# An antibody Fv against ferrous iron transport protein A

The target is ferrous iron transport protein A from Chloroflexota: MNDVLNQTFPLSQAASGQTVRLARIEAGKKLKHRLTELGLTPGVSLTVIQDNGGPLLVSVRDSRVALGRGMADKMFVVGD

The starting Fv, numbered sequentially along each chain: VH: EVQLVESGGGLVQPGGSLRLSCAASGFTFSDYHMSWVRQAPGKGLEWVSVINSDGDANYADSVKGRFTISRHNSKNTLYLQMNSLRAEDTAVYYCARSQNRYGVWGQGTTVTVSS VL: DIVMTQSPSFLSASVGDRVTITCRASQGVNKLTLAWYQQKPGKAPKLLIYAYNNLQSGVPSRFSGSGSGTEFTLTISSLQPEDFATYYCQQLTPTFTATFGQGTKLEIK

Predicted complex (target, then binder):
């Protein structure tokens, strides 16, 4: 039984095609503000479109966003 | 071609220090986590440390406080500063490009800690 | 701290045999961080399987992975002479610390 899916985990460890819900961001105020402008706030659902090992491509609402690995590591999500 | 090349291994006395380097090429170094993994003679793989693209690092308990991982993104180079070396640190040290898996490895550099 | 325990530690098999190696975690792990590696003497490890069941590019299709929760398996469907090696499983924590299993040495008869 993989109980990690019932707990928060970094977005960078989600599967391609997986839909998750953003629970928290462990970053400073400036970076959180930038993510808010992209629609990436706690409670939002997002879908991993592509993870080729470099930047992570996600879909949030009607927009696609490319996230650097360092940022995706700090965005904690839960399974949706 | 993606390559990782370790250097800096050698023979050192207990209590001594060494600095390992890993030169990376063929990919955007700053986009990836980088890790060190070691293997003592005749033993299995042991994770040592990881550093993400922002410079945040984690360490195995066996090396915490003695080893420091670092990176210089513009030089495409990963480092491991090893202080207060012990006999049990004797191993081949590999660097690896580490994302959700360790897909690219160097050939290793040997560290021998002996009186 | 997660301990990854492989079974068996040592395995002898014939060419053509189906071989299964098990990796058991001391607690549940994210299967998308679960990987398998092959290492031949004097060589660096080589990634075989990532995200528990995805075959790395260039790896023969006789290799496969499965599992979830605390138990994962690597299967070689028809053993070949070049498959003698030591095999390791690995997982990552949410903070990207890693744990390797102790290894399974596979000898070909």
């Amino acid at each position: 039984m993989n109980d990690v899916l019932n707990q928060t985990f970094p977005l960078s460890q989600a599967a391609s095609g997986q839909t998750v819900r953003l629970a928290r961001i462990e970053a400073g105020k400036k970076l959180k503000h930038r993510l808010t402008e992209l629609g990436l706030t706690p409670g939002v659902s997002l879908t991993v479109i592509q993870d080729n090992g470099g930047p992570l491509l996600v879909s949030v609402r009607d927009s696609r966003v490319a996230l650097g690995r360092g940022m995706a590591d700090k965005m904690f999500v839960v399974g949706d | 071609e993606v390559q990782l090349v370790e250097s800096g291994g050698g023979l050192v006395q207990p209590g001594g220090s060494l600095r390992l380097s890993c030169a990376a090429s063929g990919f955007t170094f700053s986009d990836y986590h980088m890790s060190w993994v070691r293997q003592a003679p005749g033993k299995g793989l042991e994770w040592v440390s990881v550093i993400n693209s922002d410079g945040d690092a984690n360490y195995a308990d066996s090396v915490k406080g003695r080893f420091t991982i670092s990176r210089h993104n513009s030089k495409n180079t990963l480092y491991l500063q090893m202080n207060s070396l012990r006999a049990e640190d004797t191993a081949v040290y590999y660097c690896a490009r580490s994302q959700n898996r360790y897909g690219v490895w160097g050939q290793g550099t040997t560290v021998t800690v002996s009186s | 701290d997660i301990v990854m325990t492989q079974s068996p530690s040592f395995l002898s098999a014939s060419v053509g045999d189906r071989v299964t190696i098990t990796c058991r975690a001391s607690q549940g792990v994210n299967k998308l961080t679960l990987a398998w590696y092959q290492q031949k003497p004097g060589k660096a490890p080589k990634l075989l399987i990532y995200a528990y069941n995805n075959l790395q590019s260039g790896v023969p299709s006789r290799f496969s992975g499965s599992g979830s929760g605390t138990e994962f398996t690597l299967t070689i469907s028809s053993l070949q002479p070049e498959d003698f090696a030591t095999y390791y499983c690995q997982q990552l924590t949410p903070t990207f610390t890693a744990t390797f299993g102790q290894g399974t040495k596979l000898e070909i008869k």

Every structure and outcome here is computed rather than measured, with each effect judged by comparing predicted interfaces.

## The heavy-chain loops CDR-H1 and CDR-H2

The first design puts leucine in place of heavy-chain Tyr32, a CDR-H1 residue that rests against target Gly53. It ranks about level with the start, which remains the best design so far. Leucine only grazes target Gly53 and Arg69, so an aromatic ring appears dispensable here.

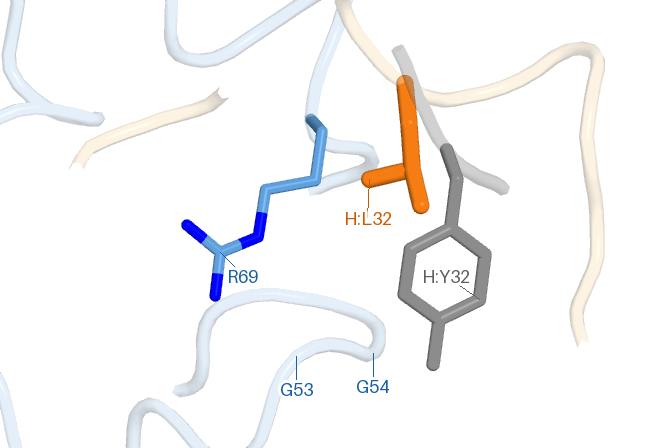
Leucine (orange) in place of heavy-chain Tyr32 (gray), with target Gly53, Gly54 and Arg69 in blue. The close-ups each come from a single predicted structure, whose polar contacts are dashed; the text follows the consensus of the predictions, so the two can differ.

In CDR-H2, serine in place of heavy-chain Asp54 changes a residue that forms a salt bridge with target Lys74. This design ranks worse. Its binding geometry is uncertain, but the likely cost is the negative charge, since serine's neutral hydroxyl cannot form an ion pair with lysine.

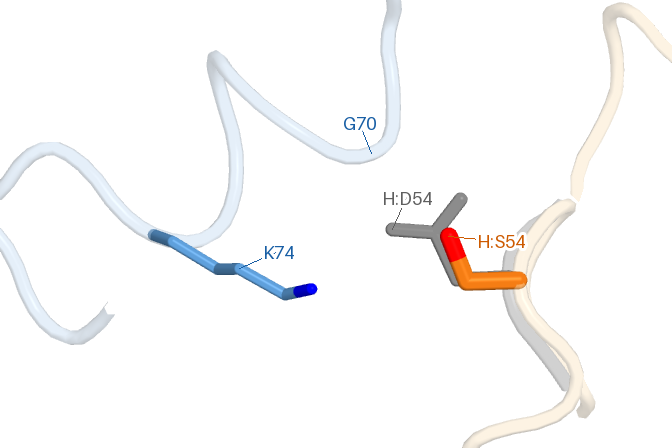
Serine in place of heavy-chain Asp54, laid onto the earlier pose beside target Gly70 and Lys74.

Asparagine in place of heavy-chain Tyr32 returns to the contact with target Gly53. The swap is predicted to be very damaging, and no reliable binding arrangement emerges. Glycine leaves its backbone open to close packing, and since leucine is tolerated, this spot may need a larger, less polar partner than asparagine.

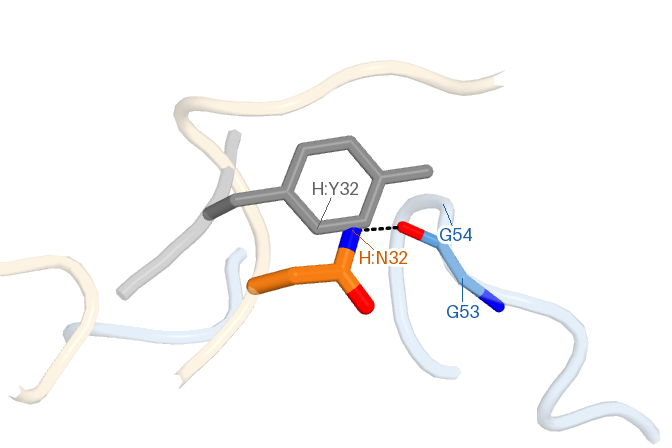
Asparagine in place of heavy-chain Tyr32, near target Gly53 and Gly54.

## The light-chain loops CDR-L1 and CDR-L3

The next design has methionine in place of light-chain Phe96, which lies in CDR-L3 against target Pro10, Gln13 and Asp73. It ranks far worse than the start, and its contacts cannot be assigned with confidence. Methionine is hydrophobic too, so the broad, rigid face of the ring is probably what matters.

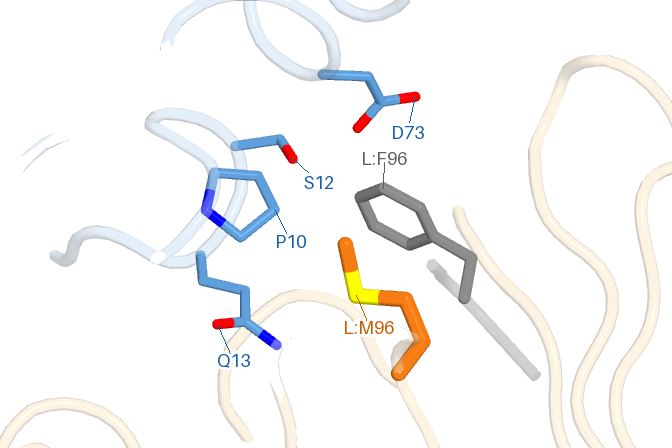
Methionine in place of light-chain Phe96, with target Pro10, Ser12, Gln13 and Asp73.

In CDR-L1, lysine goes in place of light-chain Leu32, which sits against target Ala14 and Ala15. This swap is expected to hurt badly. The prediction settles on no dependable pose, though a long, positively charged side chain plausibly fits poorly beside two alanines that cannot offset its charge.

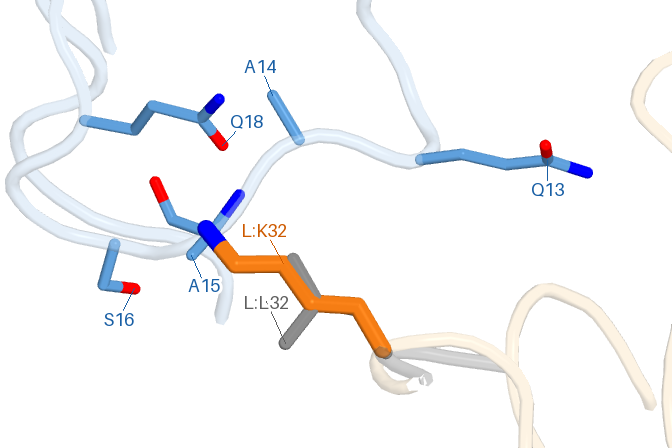
Lysine in place of light-chain Leu32, laid onto the earlier pose near target Gln13, Ala14, Ala15 and Gln18.

Methionine in place of light-chain Pro94 alters a CDR-L3 contact with target Pro10. The design ranks worse, with methionine's placement left in doubt. Proline's ring restricts the backbone, so a flexible replacement may loosen a loop shape that suits the target.

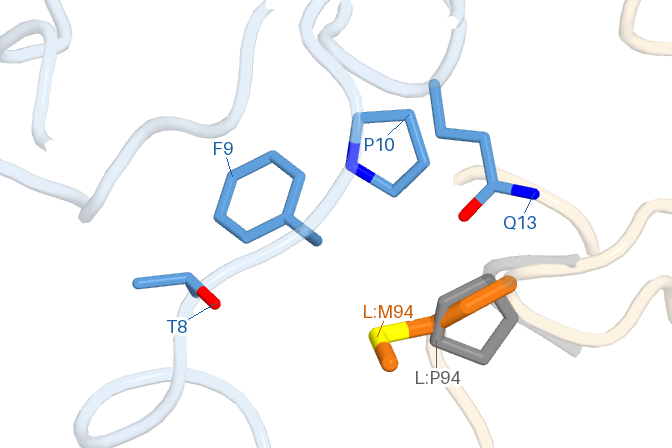
Methionine in place of light-chain Pro94, with target Thr8, Phe9, Pro10 and Gln13.

Another CDR-L1 design carries tyrosine in place of light-chain Asn30, whose partner is target Val4. It ranks far below the start. There are no trustworthy new contacts to inspect, so it is only a guess that the large ring cannot reproduce the small amide's fit.

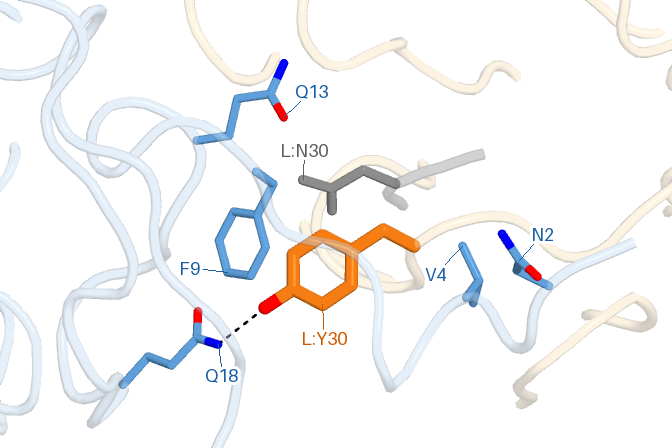
Tyrosine in place of light-chain Asn30, with target Asn2, Val4, Phe9, Gln13 and Gln18.

Lysine in place of light-chain Phe96 revisits the ring that covers target Pro10, Gln13 and Asp73. Severe damage is predicted. Although lysine could in principle pair with target Asp73, no credible pose supports that. As with methionine, a flexible chain seems a poor substitute for aromatic packing.

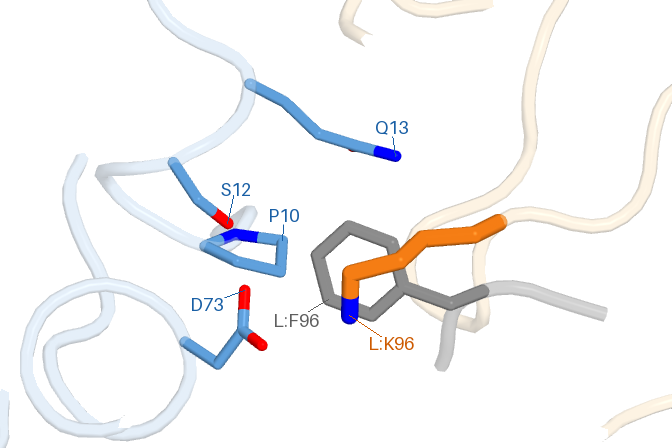
Lysine in place of light-chain Phe96, with target Pro10, Ser12, Gln13 and Asp73.

Aspartate in place of light-chain Asn30 puts a similarly shaped, charged residue at the contact with target Val4. The design ranks far worse, and its docking is unresolved. Bulk therefore cannot be the whole story here, and the amide's neutrality or its ability to donate hydrogen bonds may count.

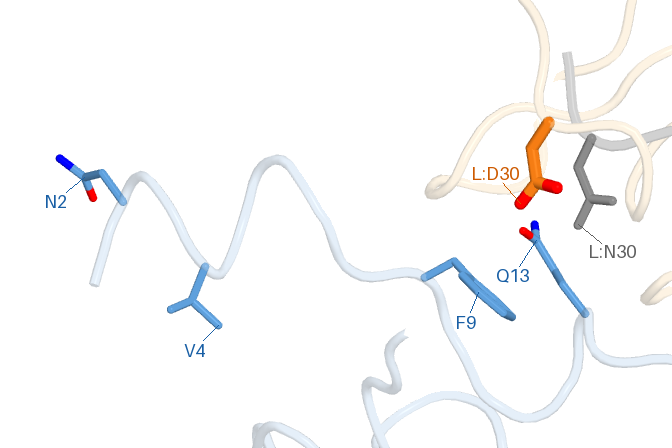
Aspartate in place of light-chain Asn30, near target Asn2, Val4, Phe9 and Gln13.

With tryptophan in place of light-chain Pro94, the largest side chain takes the position against target Pro10. This is expected to hurt greatly, more than methionine does. The complex is too uncertain to interpret, but crowding could add to the cost of losing proline's backbone constraint.

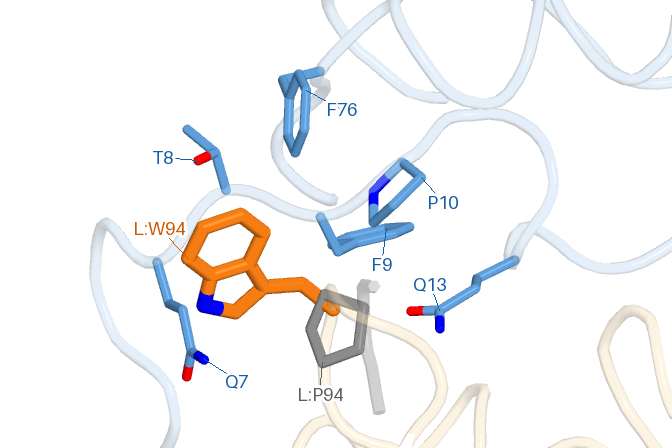
Tryptophan in place of light-chain Pro94, with target residues including Phe9, Pro10 and Phe76.

Leucine in place of light-chain Asn30 makes the neighbour of target Val4 hydrophobic. It too ranks far worse and yields no convincing arrangement. Aromatic, acidic and aliphatic replacements all fare badly, suggesting a specific role for asparagine, perhaps in shaping the loop. The valine contact alone does not explain this sensitivity.

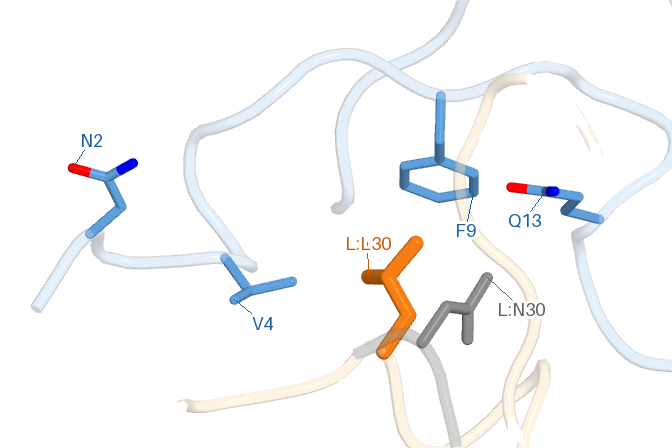
Leucine in place of light-chain Asn30, near target Asn2, Val4, Phe9 and Gln13.

## Heavy-chain CDR-H2 and light-chain CDR-L1

Glutamine in place of heavy-chain Asp54 puts an amide at the site of the salt bridge to target Lys74. The design ranks worse than the start, which is still the best design so far. Its contacts are unclear, but glutamine, like serine, is polar and uncharged, again pointing to the missing charge.

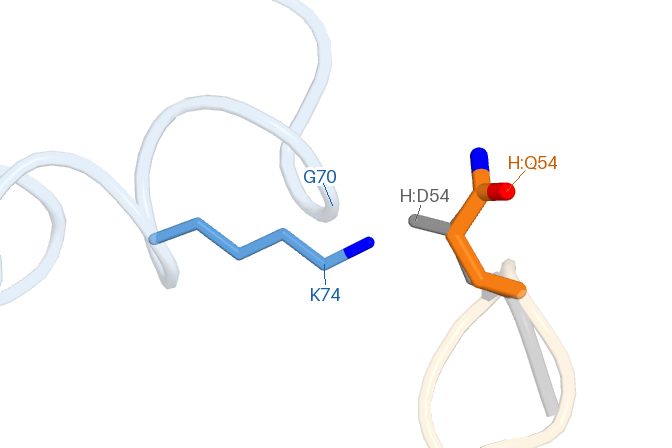
Glutamine in place of heavy-chain Asp54, laid onto the earlier pose beside target Gly70 and Lys74.

Next comes asparagine in place of light-chain Leu32, the residue lying against target Ala14 and Ala15. This design ranks better and becomes the best design so far, so the swap is carried forward. Asparagine keeps contact with target Ala15 while hydrogen bonding to target Gln18 and the backbone of target Gln13. The gain probably comes from satisfying polar groups that leucine's side chain cannot pair with. A patch that looks hydrophobic can still offer hydrogen bonds, and a short, neutral amide seems to suit these where lysine does not.

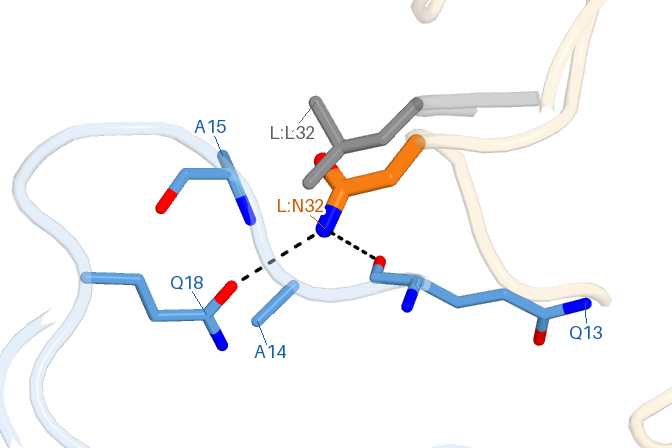
Asparagine in place of light-chain Leu32, with target Gln13, Ala14, Ala15 and Gln18.

On that new background, valine goes in place of light-chain Gly28, a CDR-L1 residue that only brushes target Val4. The swap is predicted to be tolerated, with no clear gain, and is not kept. Valine makes just a glancing contact with target Asp3, so the position probably lies too near the edge to contribute much.

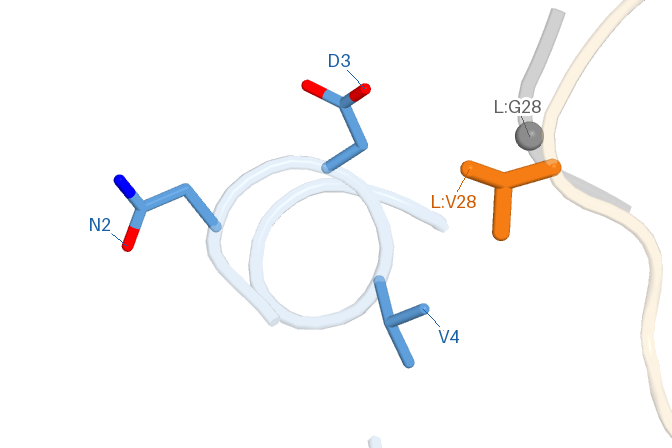
Valine in place of light-chain Gly28, near target Asn2, Asp3 and Val4.

## Light-chain CDR-L3 and heavy-chain CDR-H2

Leucine in place of light-chain Pro94 again changes the residue that meets target Pro10. It ranks worse than the best design so far. Leucine lies against both Phe9 and Pro10 of the target, so the contacts do not account for the drop. Together with methionine and tryptophan, it suggests that proline's compact, constrained shape matters more than extra hydrophobic surface.

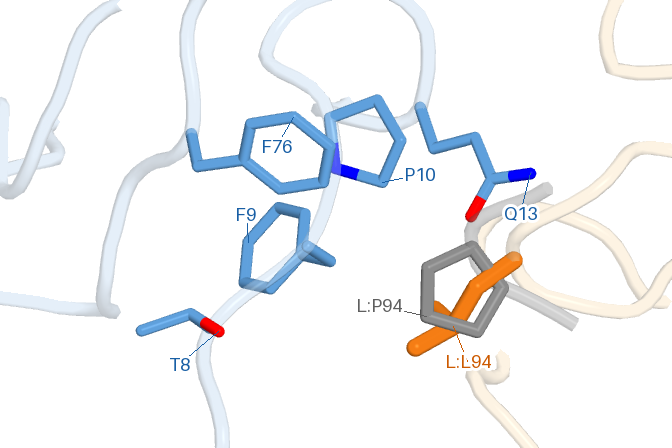
Leucine in place of light-chain Pro94, with target residues including Phe9, Pro10 and Phe76.

Glutamate in place of heavy-chain Asp54 lengthens the partner of target Lys74 by one carbon. The ranking is essentially unchanged, and aspartate stays. Glutamate preserves the salt bridge. Set beside serine and glutamine, both tried on the starting background, this implies that charge matters more here than exact length.

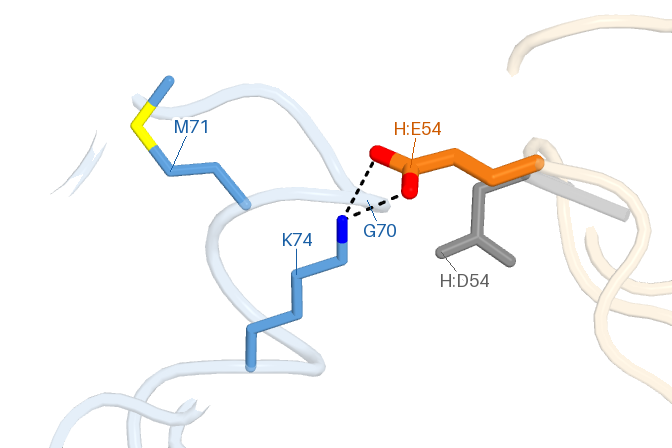
Glutamate in place of heavy-chain Asp54, with target Gly70, Met71 and Lys74.

Tyrosine in place of light-chain Thr95 changes a CDR-L3 residue that has no consistent contact with the target. The swap is predicted to be advantageous over the best design so far and is kept. Tyrosine hydrogen bonds to target Glu26 and rests against both that residue and target Phe76. Light-chain Pro94 also gains contact with target Phe76, while heavy-chain Gln99 loses its contact with target Arg69. The ring and hydroxyl likely reach a mixed aromatic and acidic surface beyond threonine's range, outweighing that loss.

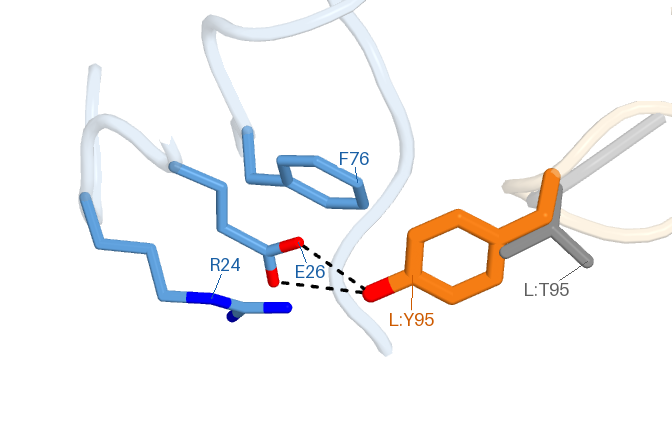
Tyrosine in place of light-chain Thr95, with target Arg24, Glu26 and Phe76.

## The whole interface

The best design overall carries asparagine in place of light-chain Leu32 and tyrosine in place of light-chain Thr95: VH: EVQLVESGGGLVQPGGSLRLSCAASGFTFSDYHMSWVRQAPGKGLEWVSVINSDGDANYADSVKGRFTISRHNSKNTLYLQMNSLRAEDTAVYYCARSQNRYGVWGQGTTVTVSS VL: DIVMTQSPSFLSASVGDRVTITCRASQGVNKNTLAWYQQKPGKAPKLLIYAYNNLQSGVPSRFSGSGSGTEFTLTISSLQPEDFATYYCQQLTPYFTATFGQGTKLEIK

It ranks far better than the start, and its interface is predicted with moderate confidence.

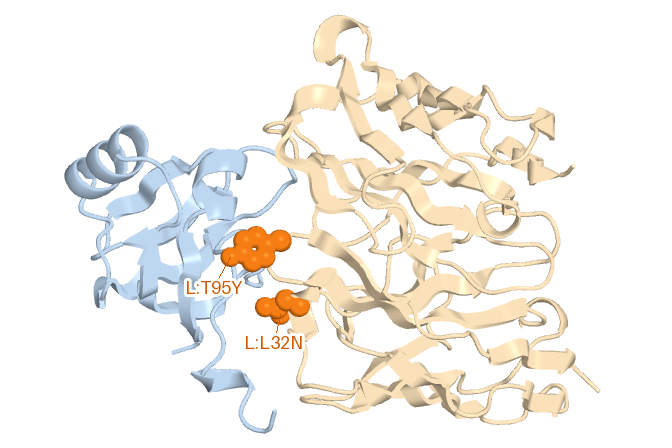
The final complex, with the target pale blue, the binder pale orange and side chains that differ from the start as orange spheres.

The predictions favor a binder that surrounds target Gln13. Light-chain Asn32 and the backbone of light-chain Thr93 form hydrogen bonds with it, while light-chain Thr33 and Phe96 lie against it. So does heavy-chain Asn100, which also hydrogen bonds to the backbone of target Ser12. On the target's helix, Asp73 takes a hydrogen bond from heavy-chain His33, and Lys74 forms salt bridges with heavy-chain Asp54 and Asp56.

In the light chain, the favored side chains are a short, neutral amide at 32, proline at 94, tyrosine at 95 and phenylalanine at 96. In the heavy chain, they are either acid at 54 and tyrosine or leucine at 32. Light-chain Asn30 also appears worth keeping, although neither it nor heavy-chain Tyr32 is among the final design's main contacts.

The predictions argue against neutralizing heavy-chain Asp54, putting asparagine at heavy-chain 32 or lysine at light-chain 32, and replacing light-chain Asn30, Pro94 or Phe96. Both predicted gains appear to come from adding hydrogen bonds, supported by packing, while leaving those sensitive residues in place.